# Swapping residues in a minibinder against a plant PCI domain protein

The target is a PCI domain-containing protein from the flowering plant group Pentapetalae, possibly just one domain of it. Its binding site is mostly helical, mixing hydrophobic and polar side chains.

Target sequence: MEQMQSQAMEHFVIKTISSFSANVLASVLVEATSHRNLFIFSDFFSLSSLQQLKATENCVYLDMLQLFAYGTWSDYKNNAGRLPQLMPDQILKLKQLTVLTLASTYEVLPYDQLMQELDVTNVSELQDFLIDECMYSVQFAACRDLSPANLGSMIQTLSNW

Starting binder, 63 residues: MSEEEARRERRRPLLQEALTAYGRYVKRQQALAAEGGPEYERRAEALLRAHQEFIASIIERLR

This is the structural model for those sequences.
Amino acid sequence: MEQMQSQAMEHFVIKTISSFSANVLASVLVEATSHRNLFIFSDFFSLSSLQQLKATENCVYLDMLQLFAYGTWSDYKNNAGRLPQLMPDQILKLKQLTVLTLASTYEVLPYDQLMQELDVTNVSELQDFLIDECMYSVQFAACRDLSPANLGSMIQTLSNW
Amino acid sequence: MSEEEARRERRRPLLQEALTAYGRYVKRQQALAAEGGPEYERRAEALLRAHQEFIASIIERLR
């Protein structure tokens, strides 16, 4: 399981470094953020190749990457005007990541909070999502980036890029 | 109680156990990483395996 995460990360690092244009790089990042085995995205920020996106119409993909590294579904909704429109598989991934953040943040996580954060309106839908998309997949063994740089990295990425 | 309502009530405590277990796993993993040392990789693998086995036991109970 952790090997599958590492293999996916190595694959996308190679594709990122090999991207020769901002458009190709944006495609690679959309693919990475919808990938079933990838839940940790902070390592992308160390790659100088991402500077290709700065000062182009594709700069919004830096914000997208920040969102998938450290943000939640609520963060996407609150910043949608600054972000690319997400594909269905990316929306699914971001909601999975949101569950991981909430479960690691709160000792007690009531259903009302989960339903509000995930935009689900009934308990059966919530339970199906937790079972089918969180527990049966590999993400309940994944650690999301929770380093002290998380709060500053989102703002710093936008400022420095 | 309807069949669907009974299913939801059975699932509720199991899913809460899974969410709580994940939070505990993350805190333990972070503490282990902060400590580091020559046995870090062995201890991290054991911690992950124990967590995965616990989640698998919940999945089995959800069937």

The binder's first helix runs from target Ser124 and Asp128, past Met135, to Cys143, while its second covers Met135 and nearby residues. All structures and binding effects here are computed, not measured in a laboratory. Each round edits the parent sequence, meaning the best design so far.

## Round 1: Ala18Arg

Binder Ala18, in the first helix, rests against target Met135 and Phe140. Does arginine change the binder's hold?

Result: Yes, the predicted hold is far weaker. No reliable bound arrangement emerges, perhaps because this greasy patch cannot accommodate a long, charged side chain.

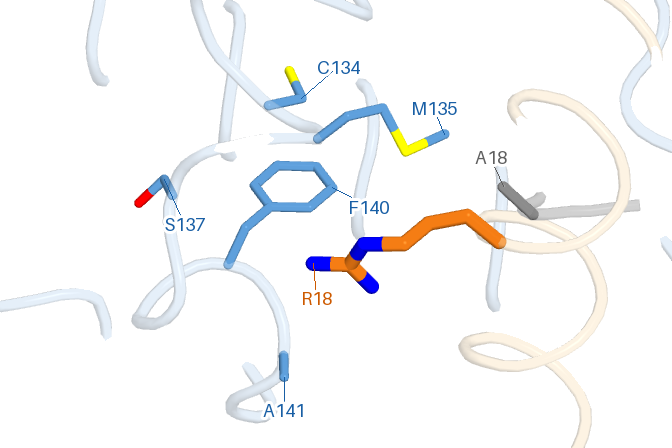
Ala18Arg near target Met135 and Phe140, with the old side chain gray, the new one orange and target residues blue. These views use one predicted model apiece and draw its polar contacts as dashes; some don't hold up in repeat predictions, and the text doesn't count them.

## Round 2: Leu62Tyr

Binder Leu62, in the second helix, touches target Ile131 and Met135. Does tyrosine raise affinity, lower it or neither?

Result: Predicted affinity drops sharply. Tyrosine keeps Ile131 but loses Met135, suggesting that its larger, polar-tipped ring fits poorly.

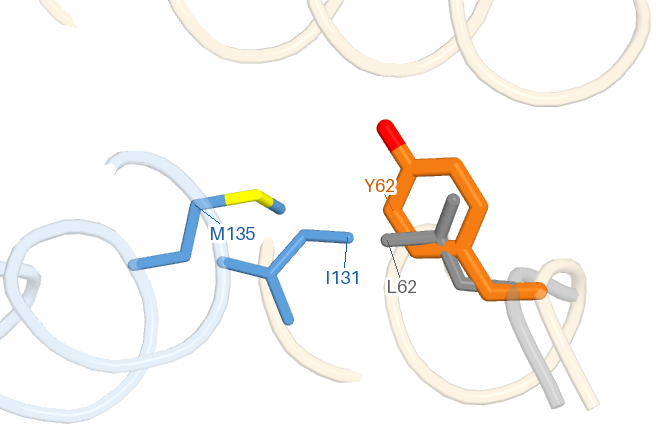
Leu62Tyr beside target Ile131 and Met135.

## Round 3: Ile59Leu

In the binder's second helix, Ile59 lies against target Met135 and Tyr136. Does leucine outperform it?

Result: Yes, it is predicted to bind better, and Ile59Leu is carried forward. Leucine keeps both partners, while binder Leu19 gains target Leu130. Moving the side chain's branch point may let the helices settle more snugly.

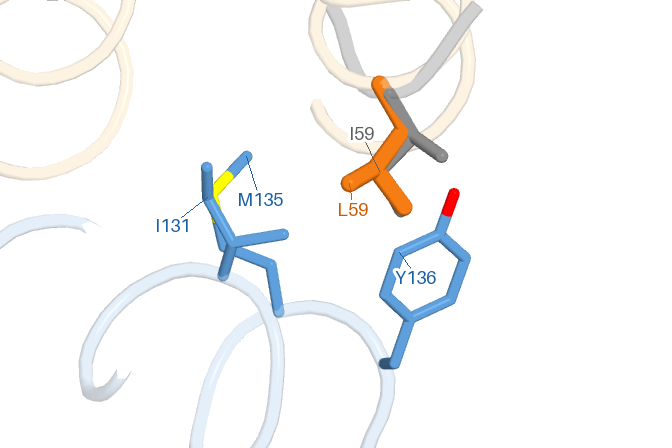
Ile59Leu beside target Met135 and Tyr136.

## Round 4: Arg11Asn

Binder Arg11, in the first helix, touches target Gln127 and Ile131 and forms a salt bridge with Asp128. What should we expect from asparagine?

Result: Binding is expected to weaken. The shorter, neutral side chain only grazes Gln127 and Ile131 and loses the salt bridge, which probably explains the decline.

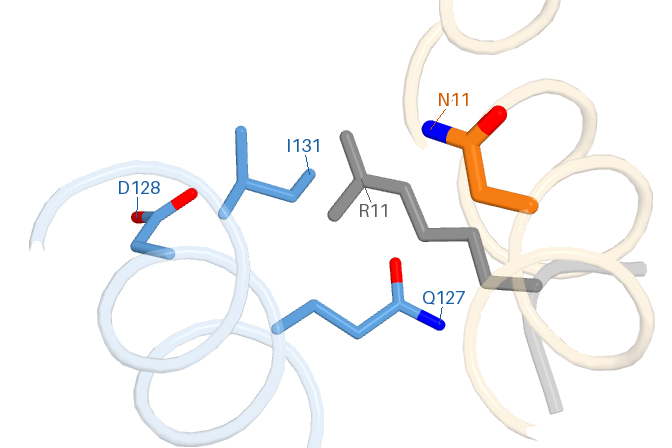
Arg11Asn near target Gln127, Asp128 and Ile131.

## Round 5: Tyr22Phe/Leu48Val

Binder Tyr22 (first helix) contacts target Leu100 and Phe140, and binder Leu48 (second helix) contacts target Glu2 and Ala141. Is the double swap better, worse or the same?

Result: Worse, by prediction. Phenylalanine keeps both partners, but valine merely brushes Glu2, and binder Gln29 loses target Cys143. Thinner packing may be responsible, though neither swap is tested alone.

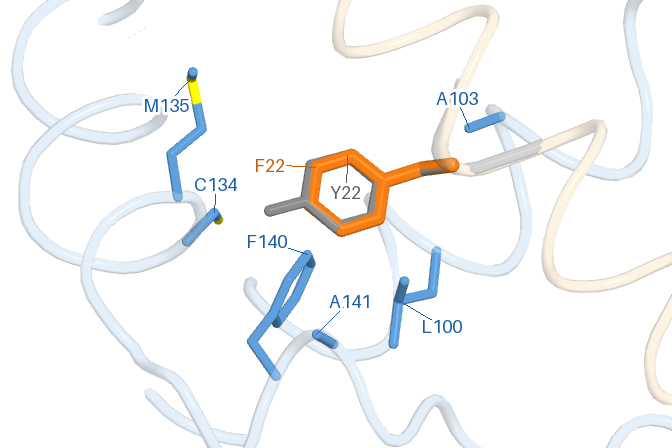
Tyr22Phe near target Leu100 and Phe140.

## Round 6: Ala18Phe/Tyr22Leu

Binder Ala18 now touches only target Met135, while binder Tyr22 meets target Leu100 and Phe140. Does swapping both alter the hold?

Result: Yes, the predicted hold improves, and both swaps join the parent sequence. Phenylalanine adds target Cys134, and leucine adds target Ala103. Binder Tyr25 also gains a hydrogen bond to target Ala141's backbone. Together, the swaps may distribute hydrophobic bulk more suitably.

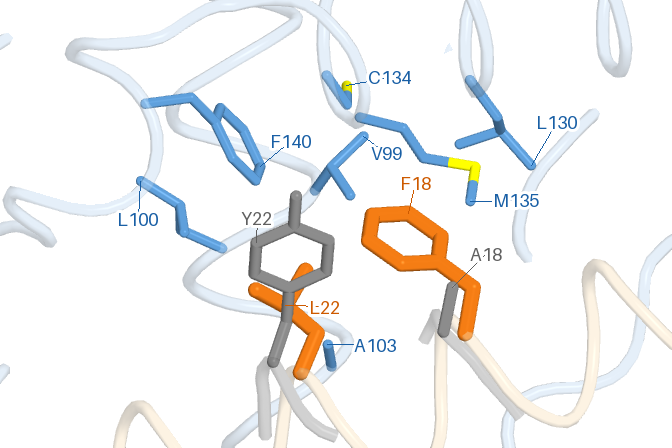
Ala18Phe/Tyr22Leu near target Leu100, Ala103, Cys134 and Met135.

## Round 7: Leu15Lys/Tyr25Gln

In the first helix, binder Leu15 nestles against target Gln127, Leu130 and Ile131, while binder Tyr25 touches target Ala141 and Cys143. Is this pair of swaps affinity-enhancing, reducing or neutral?

Result: Strongly reducing, as modelled. Lysine hydrogen-bonds to Gln127 but loses Leu130, and glutamine keeps the Ala141 backbone bond but loses Cys143. Burying a charge could be costly, as could removing the ring.

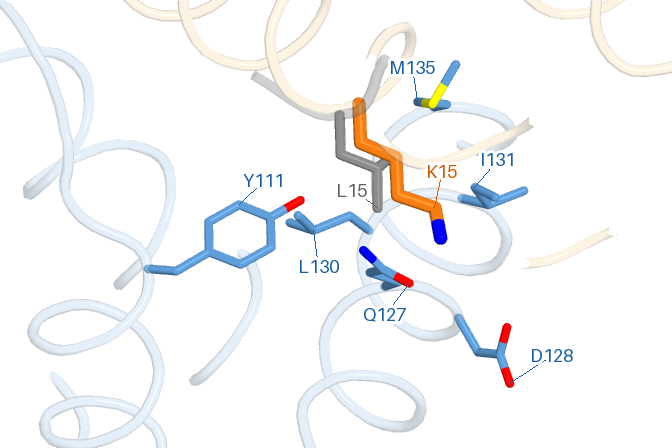
Leu15Lys near target Gln127, Leu130 and Ile131.

## Round 8: Leu15His/Gly23Ser

Binder Leu15 has those same three partners, while Gly23, further along its helix, scarcely reaches target Ala103 and Ser104. Does this variant beat the parent sequence?

Result: No, predicted binding is far worse. Both new residues hydrogen-bond to the target backbone, but binder Arg11 loses its salt bridge and binder Glu4 its hydrogen bond to target Ser124. Those losses may outweigh the gains.

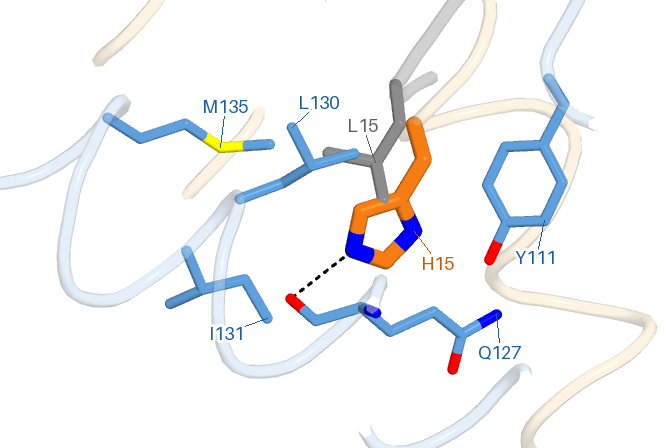
Leu15His near target Tyr111, Gln127 and Leu130.

## Round 9: Leu15Lys/Gln16Tyr

Binder Leu15 sits on target Gln127, Leu130 and Ile131, and its neighbour Gln16 grazes target Leu109. What effect should these swaps have?

Result: Binding is expected to fall steeply. No dependable complex is predicted, so contacts cannot explain it, though lysine on a hydrophobic patch is again a suspect.

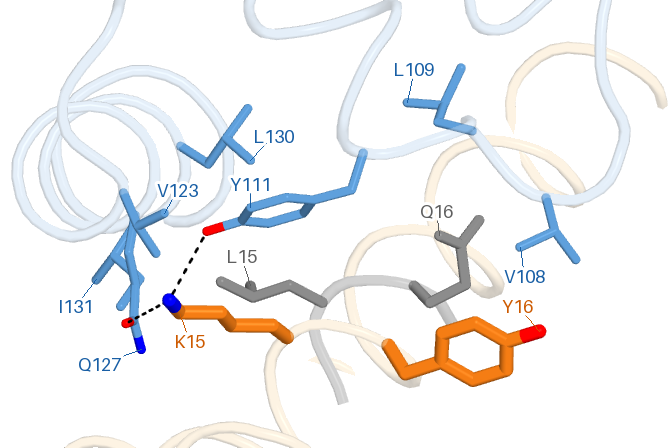
Leu15Lys/Gln16Tyr near target Leu109, Leu130 and Ile131.

## Round 10: Leu62Trp

Binder Leu62 still covers target Ile131 and Met135. Is tryptophan better, worse or the same?

Result: Predicted to be worse. Both contacts survive, but binder Leu15 loses target Ile131. As with tyrosine, a bulky ring may disturb the fit.

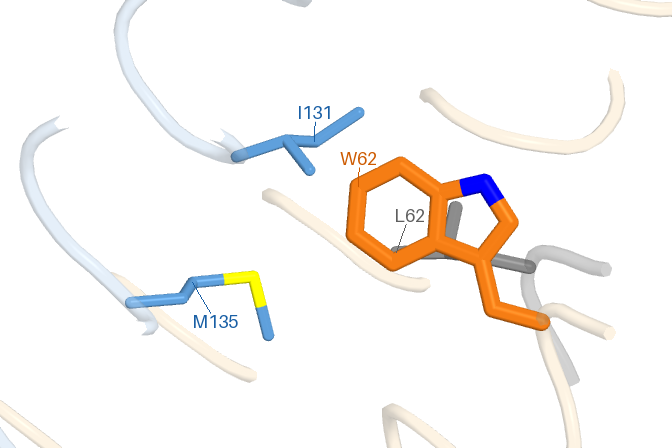
Leu62Trp beside target Ile131 and Met135.

## Round 11: Phe18Lys/Lys27Ser

On the first helix, binder Phe18 meets target Cys134 and Met135, and binder Lys27 meets target Ser104. Does replacing both change the hold?

Result: Yes, the predicted hold weakens greatly, with no trustworthy placement of the binder. This echoes Ala18Arg and suggests that position 18 tolerates positive charge poorly, although Lys27Ser may contribute.

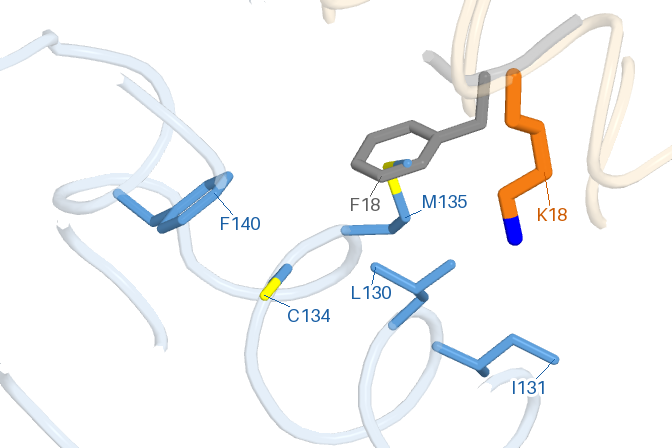
Phe18Lys near target Cys134 and Met135.

## Round 12: Phe18Ile

Here binder Phe18, against target Cys134 and Met135, changes alone. Does isoleucine outperform it?

Result: No, its computed binding is far poorer. Isoleucine keeps only Met135, and binder Leu15 loses target Leu130 and Ile131. Hydrophobicity alone seems insufficient without the ring's reach and flat shape.

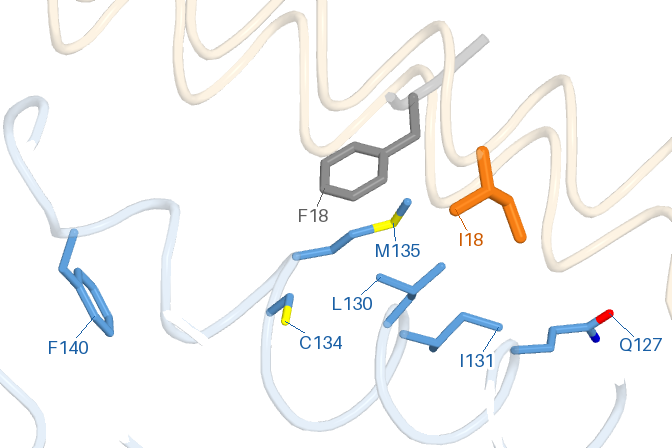
Phe18Ile near target Leu130, Cys134 and Met135.

## Round 13: Ala33Arg

Binder Ala33, late in the first helix, has no consistent target contact. What should arginine do?

Result: Little or no effect is expected, so the parent sequence stays. Arginine touches target Ile40 and forms a salt bridge with target Asp145, but at the interface's edge, water may compete for that pairing.

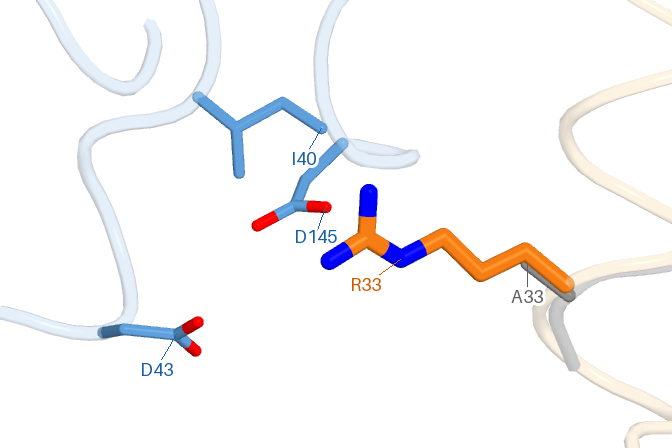
Ala33Arg near target Ile40 and Asp145.

## Round 14: Ile55Val

Binder Ile55, in the second helix, leans on target Met135. Is valine better, worse or the same?

Result: About the same in the prediction, and the swap is not kept. Valine still reaches Met135, so isoleucine's extra carbon appears dispensable.

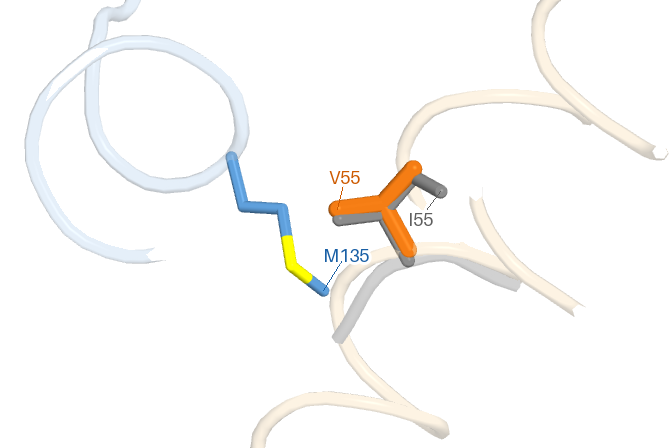
Ile55Val beside target Met135.

## Round 15: Arg8Tyr/Phe18Ala

Early in the first helix, binder Arg8 touches target Val123, and its backbone hydrogen-bonds to target Gln127. Binder Phe18 covers target Cys134 and Met135. Do these swaps shift the hold?

Result: Yes, the modelled hold is much weaker. Tyrosine keeps the backbone bond but moves onto target Ser124 and Gln127, while alanine loses Cys134. Given Phe18Ile, removing that ring probably contributes.

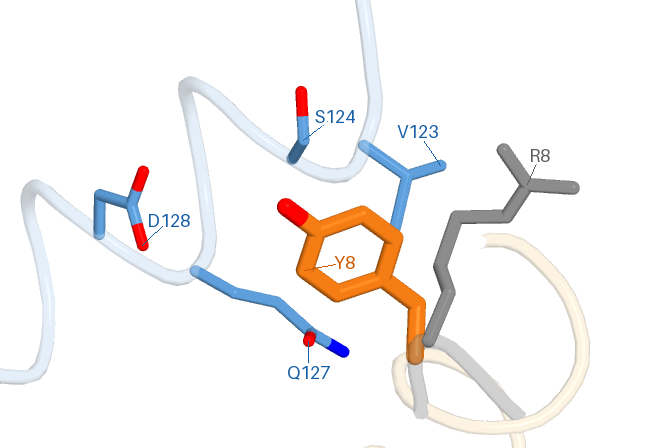
Arg8Tyr near target Val123, Ser124 and Gln127.

## Round 16: Arg12Pro

Binder Arg12, in the first helix, rests on target Tyr111. Does proline raise affinity, lower it or neither?

Result: Predicted affinity falls. Proline only skims target Tyr111 and Gln127, and binder Glu4 and Arg8 lose their hydrogen bonds to the target. Lacking a backbone amide hydrogen, proline may distort the helix.

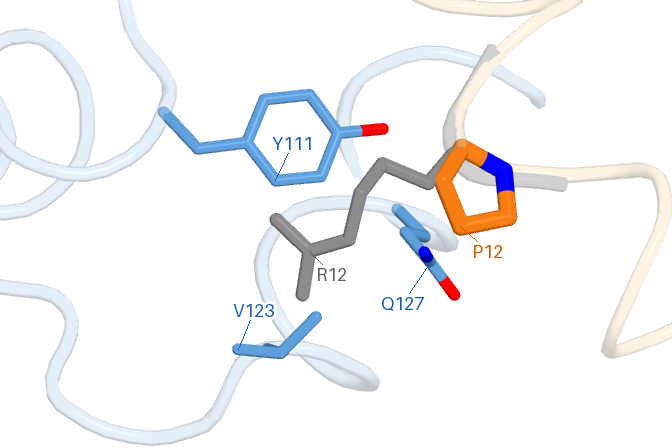
Arg12Pro near target Tyr111 and Gln127.

## Round 17: Gly23Leu

Binder Gly23 makes only glancing contact with target Ala103 and Ser104. Does leucine do better?

Result: No, predicted binding is on par, and glycine stays. Leucine reaches target Ala103, Val108 and Leu109, but binder Leu15 and Leu22 lose target Leu130 and Leu100 respectively, possibly cancelling the gain.

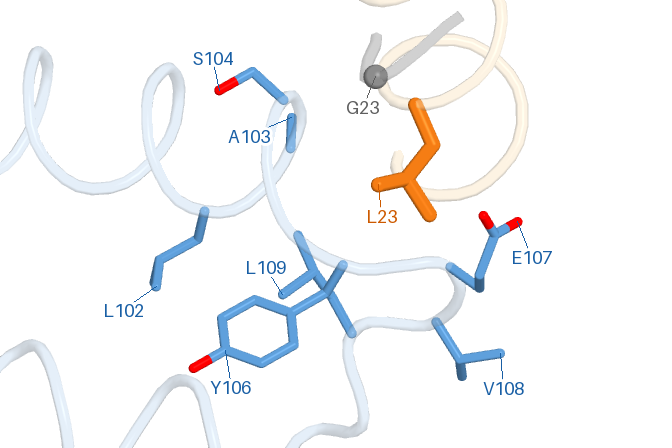
Gly23Leu near target Ala103, Val108 and Leu109.

## Round 18: Gly23Ser/Val26Met

Binder Gly23 brushes target Ala103 and Ser104, and one turn later, binder Val26 touches target Ser104 and Cys143. What can we expect from swapping both?

Result: Essentially unchanged predicted binding, so neither is kept. Serine hydrogen-bonds to the backbone of target Ala103 and Tyr106, and methionine reaches target Leu100 and Leu146, among others. Lost packing on Cys143 may offset this.

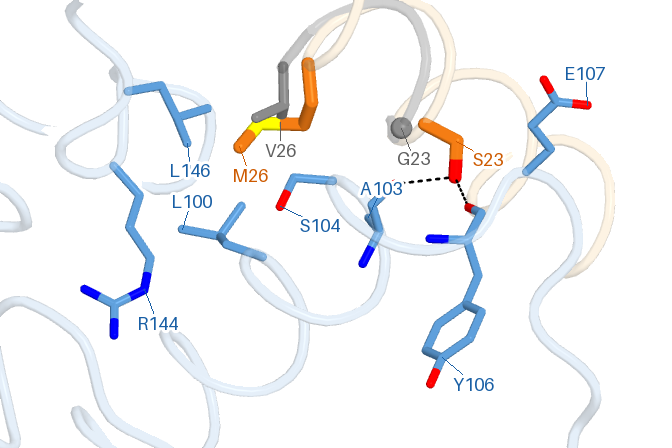
Gly23Ser/Val26Met near target Leu100, Ala103, Tyr106 and Leu146.

## Round 19: Arg11Pro/Leu15Phe

Binder Arg11 pairs with target Asp128, and binder Leu15 contacts target Gln127, Leu130 and Ile131. Is this variant better, worse or the same?

Result: Worse, as computed. Phenylalanine adds target Tyr111 and Met135, but proline trades the salt bridge for contacts with target Tyr111 and Val123. That loss, also seen with Arg11Asn, may combine with helix strain, though the swaps' effects cannot be separated.

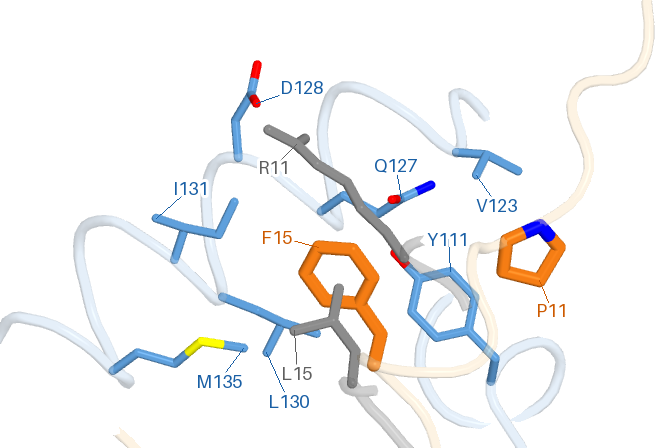
Arg11Pro/Leu15Phe near target Tyr111, Asp128 and Met135.

## The final design: Ala18Phe/Tyr22Leu/Ile59Leu

The best design combines the swaps from rounds 3 and 6. It is predicted to bind better than the start, with a confidently modelled interface.

Final sequence: MSEEEARRERRRPLLQEFLTALGRYVKRQQALAAEGGPEYERRAEALLRAHQEFIASILERLR

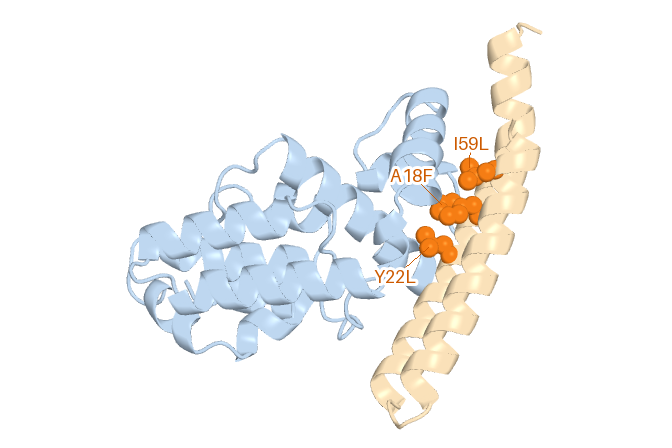
The final complex, with the target pale blue, the binder pale orange and Ala18Phe/Tyr22Leu/Ile59Leu as orange spheres.

## What this target wants

The predictions favor a well-fitted hydrophobic core around target Leu130, Ile131, Cys134 and Met135. On the binder, that means phenylalanine at 18 and leucine at 15, 59 and 62, with isoleucine or valine at 55. Leucine at 22, favored together with Phe18, covers target Leu100, Ala103 and Phe140. Beside this core, binder Arg11 supplies the charge that pairs with target Asp128.

They disfavor charged or polar residues at binder position 15, positive charge or smaller side chains at 18, large rings at 62, and proline at 11 or 12. Extra contacts from positions 23, 26 and 33 bring no clear predicted gain, so preserving the core's fit appears more valuable than widening the interface.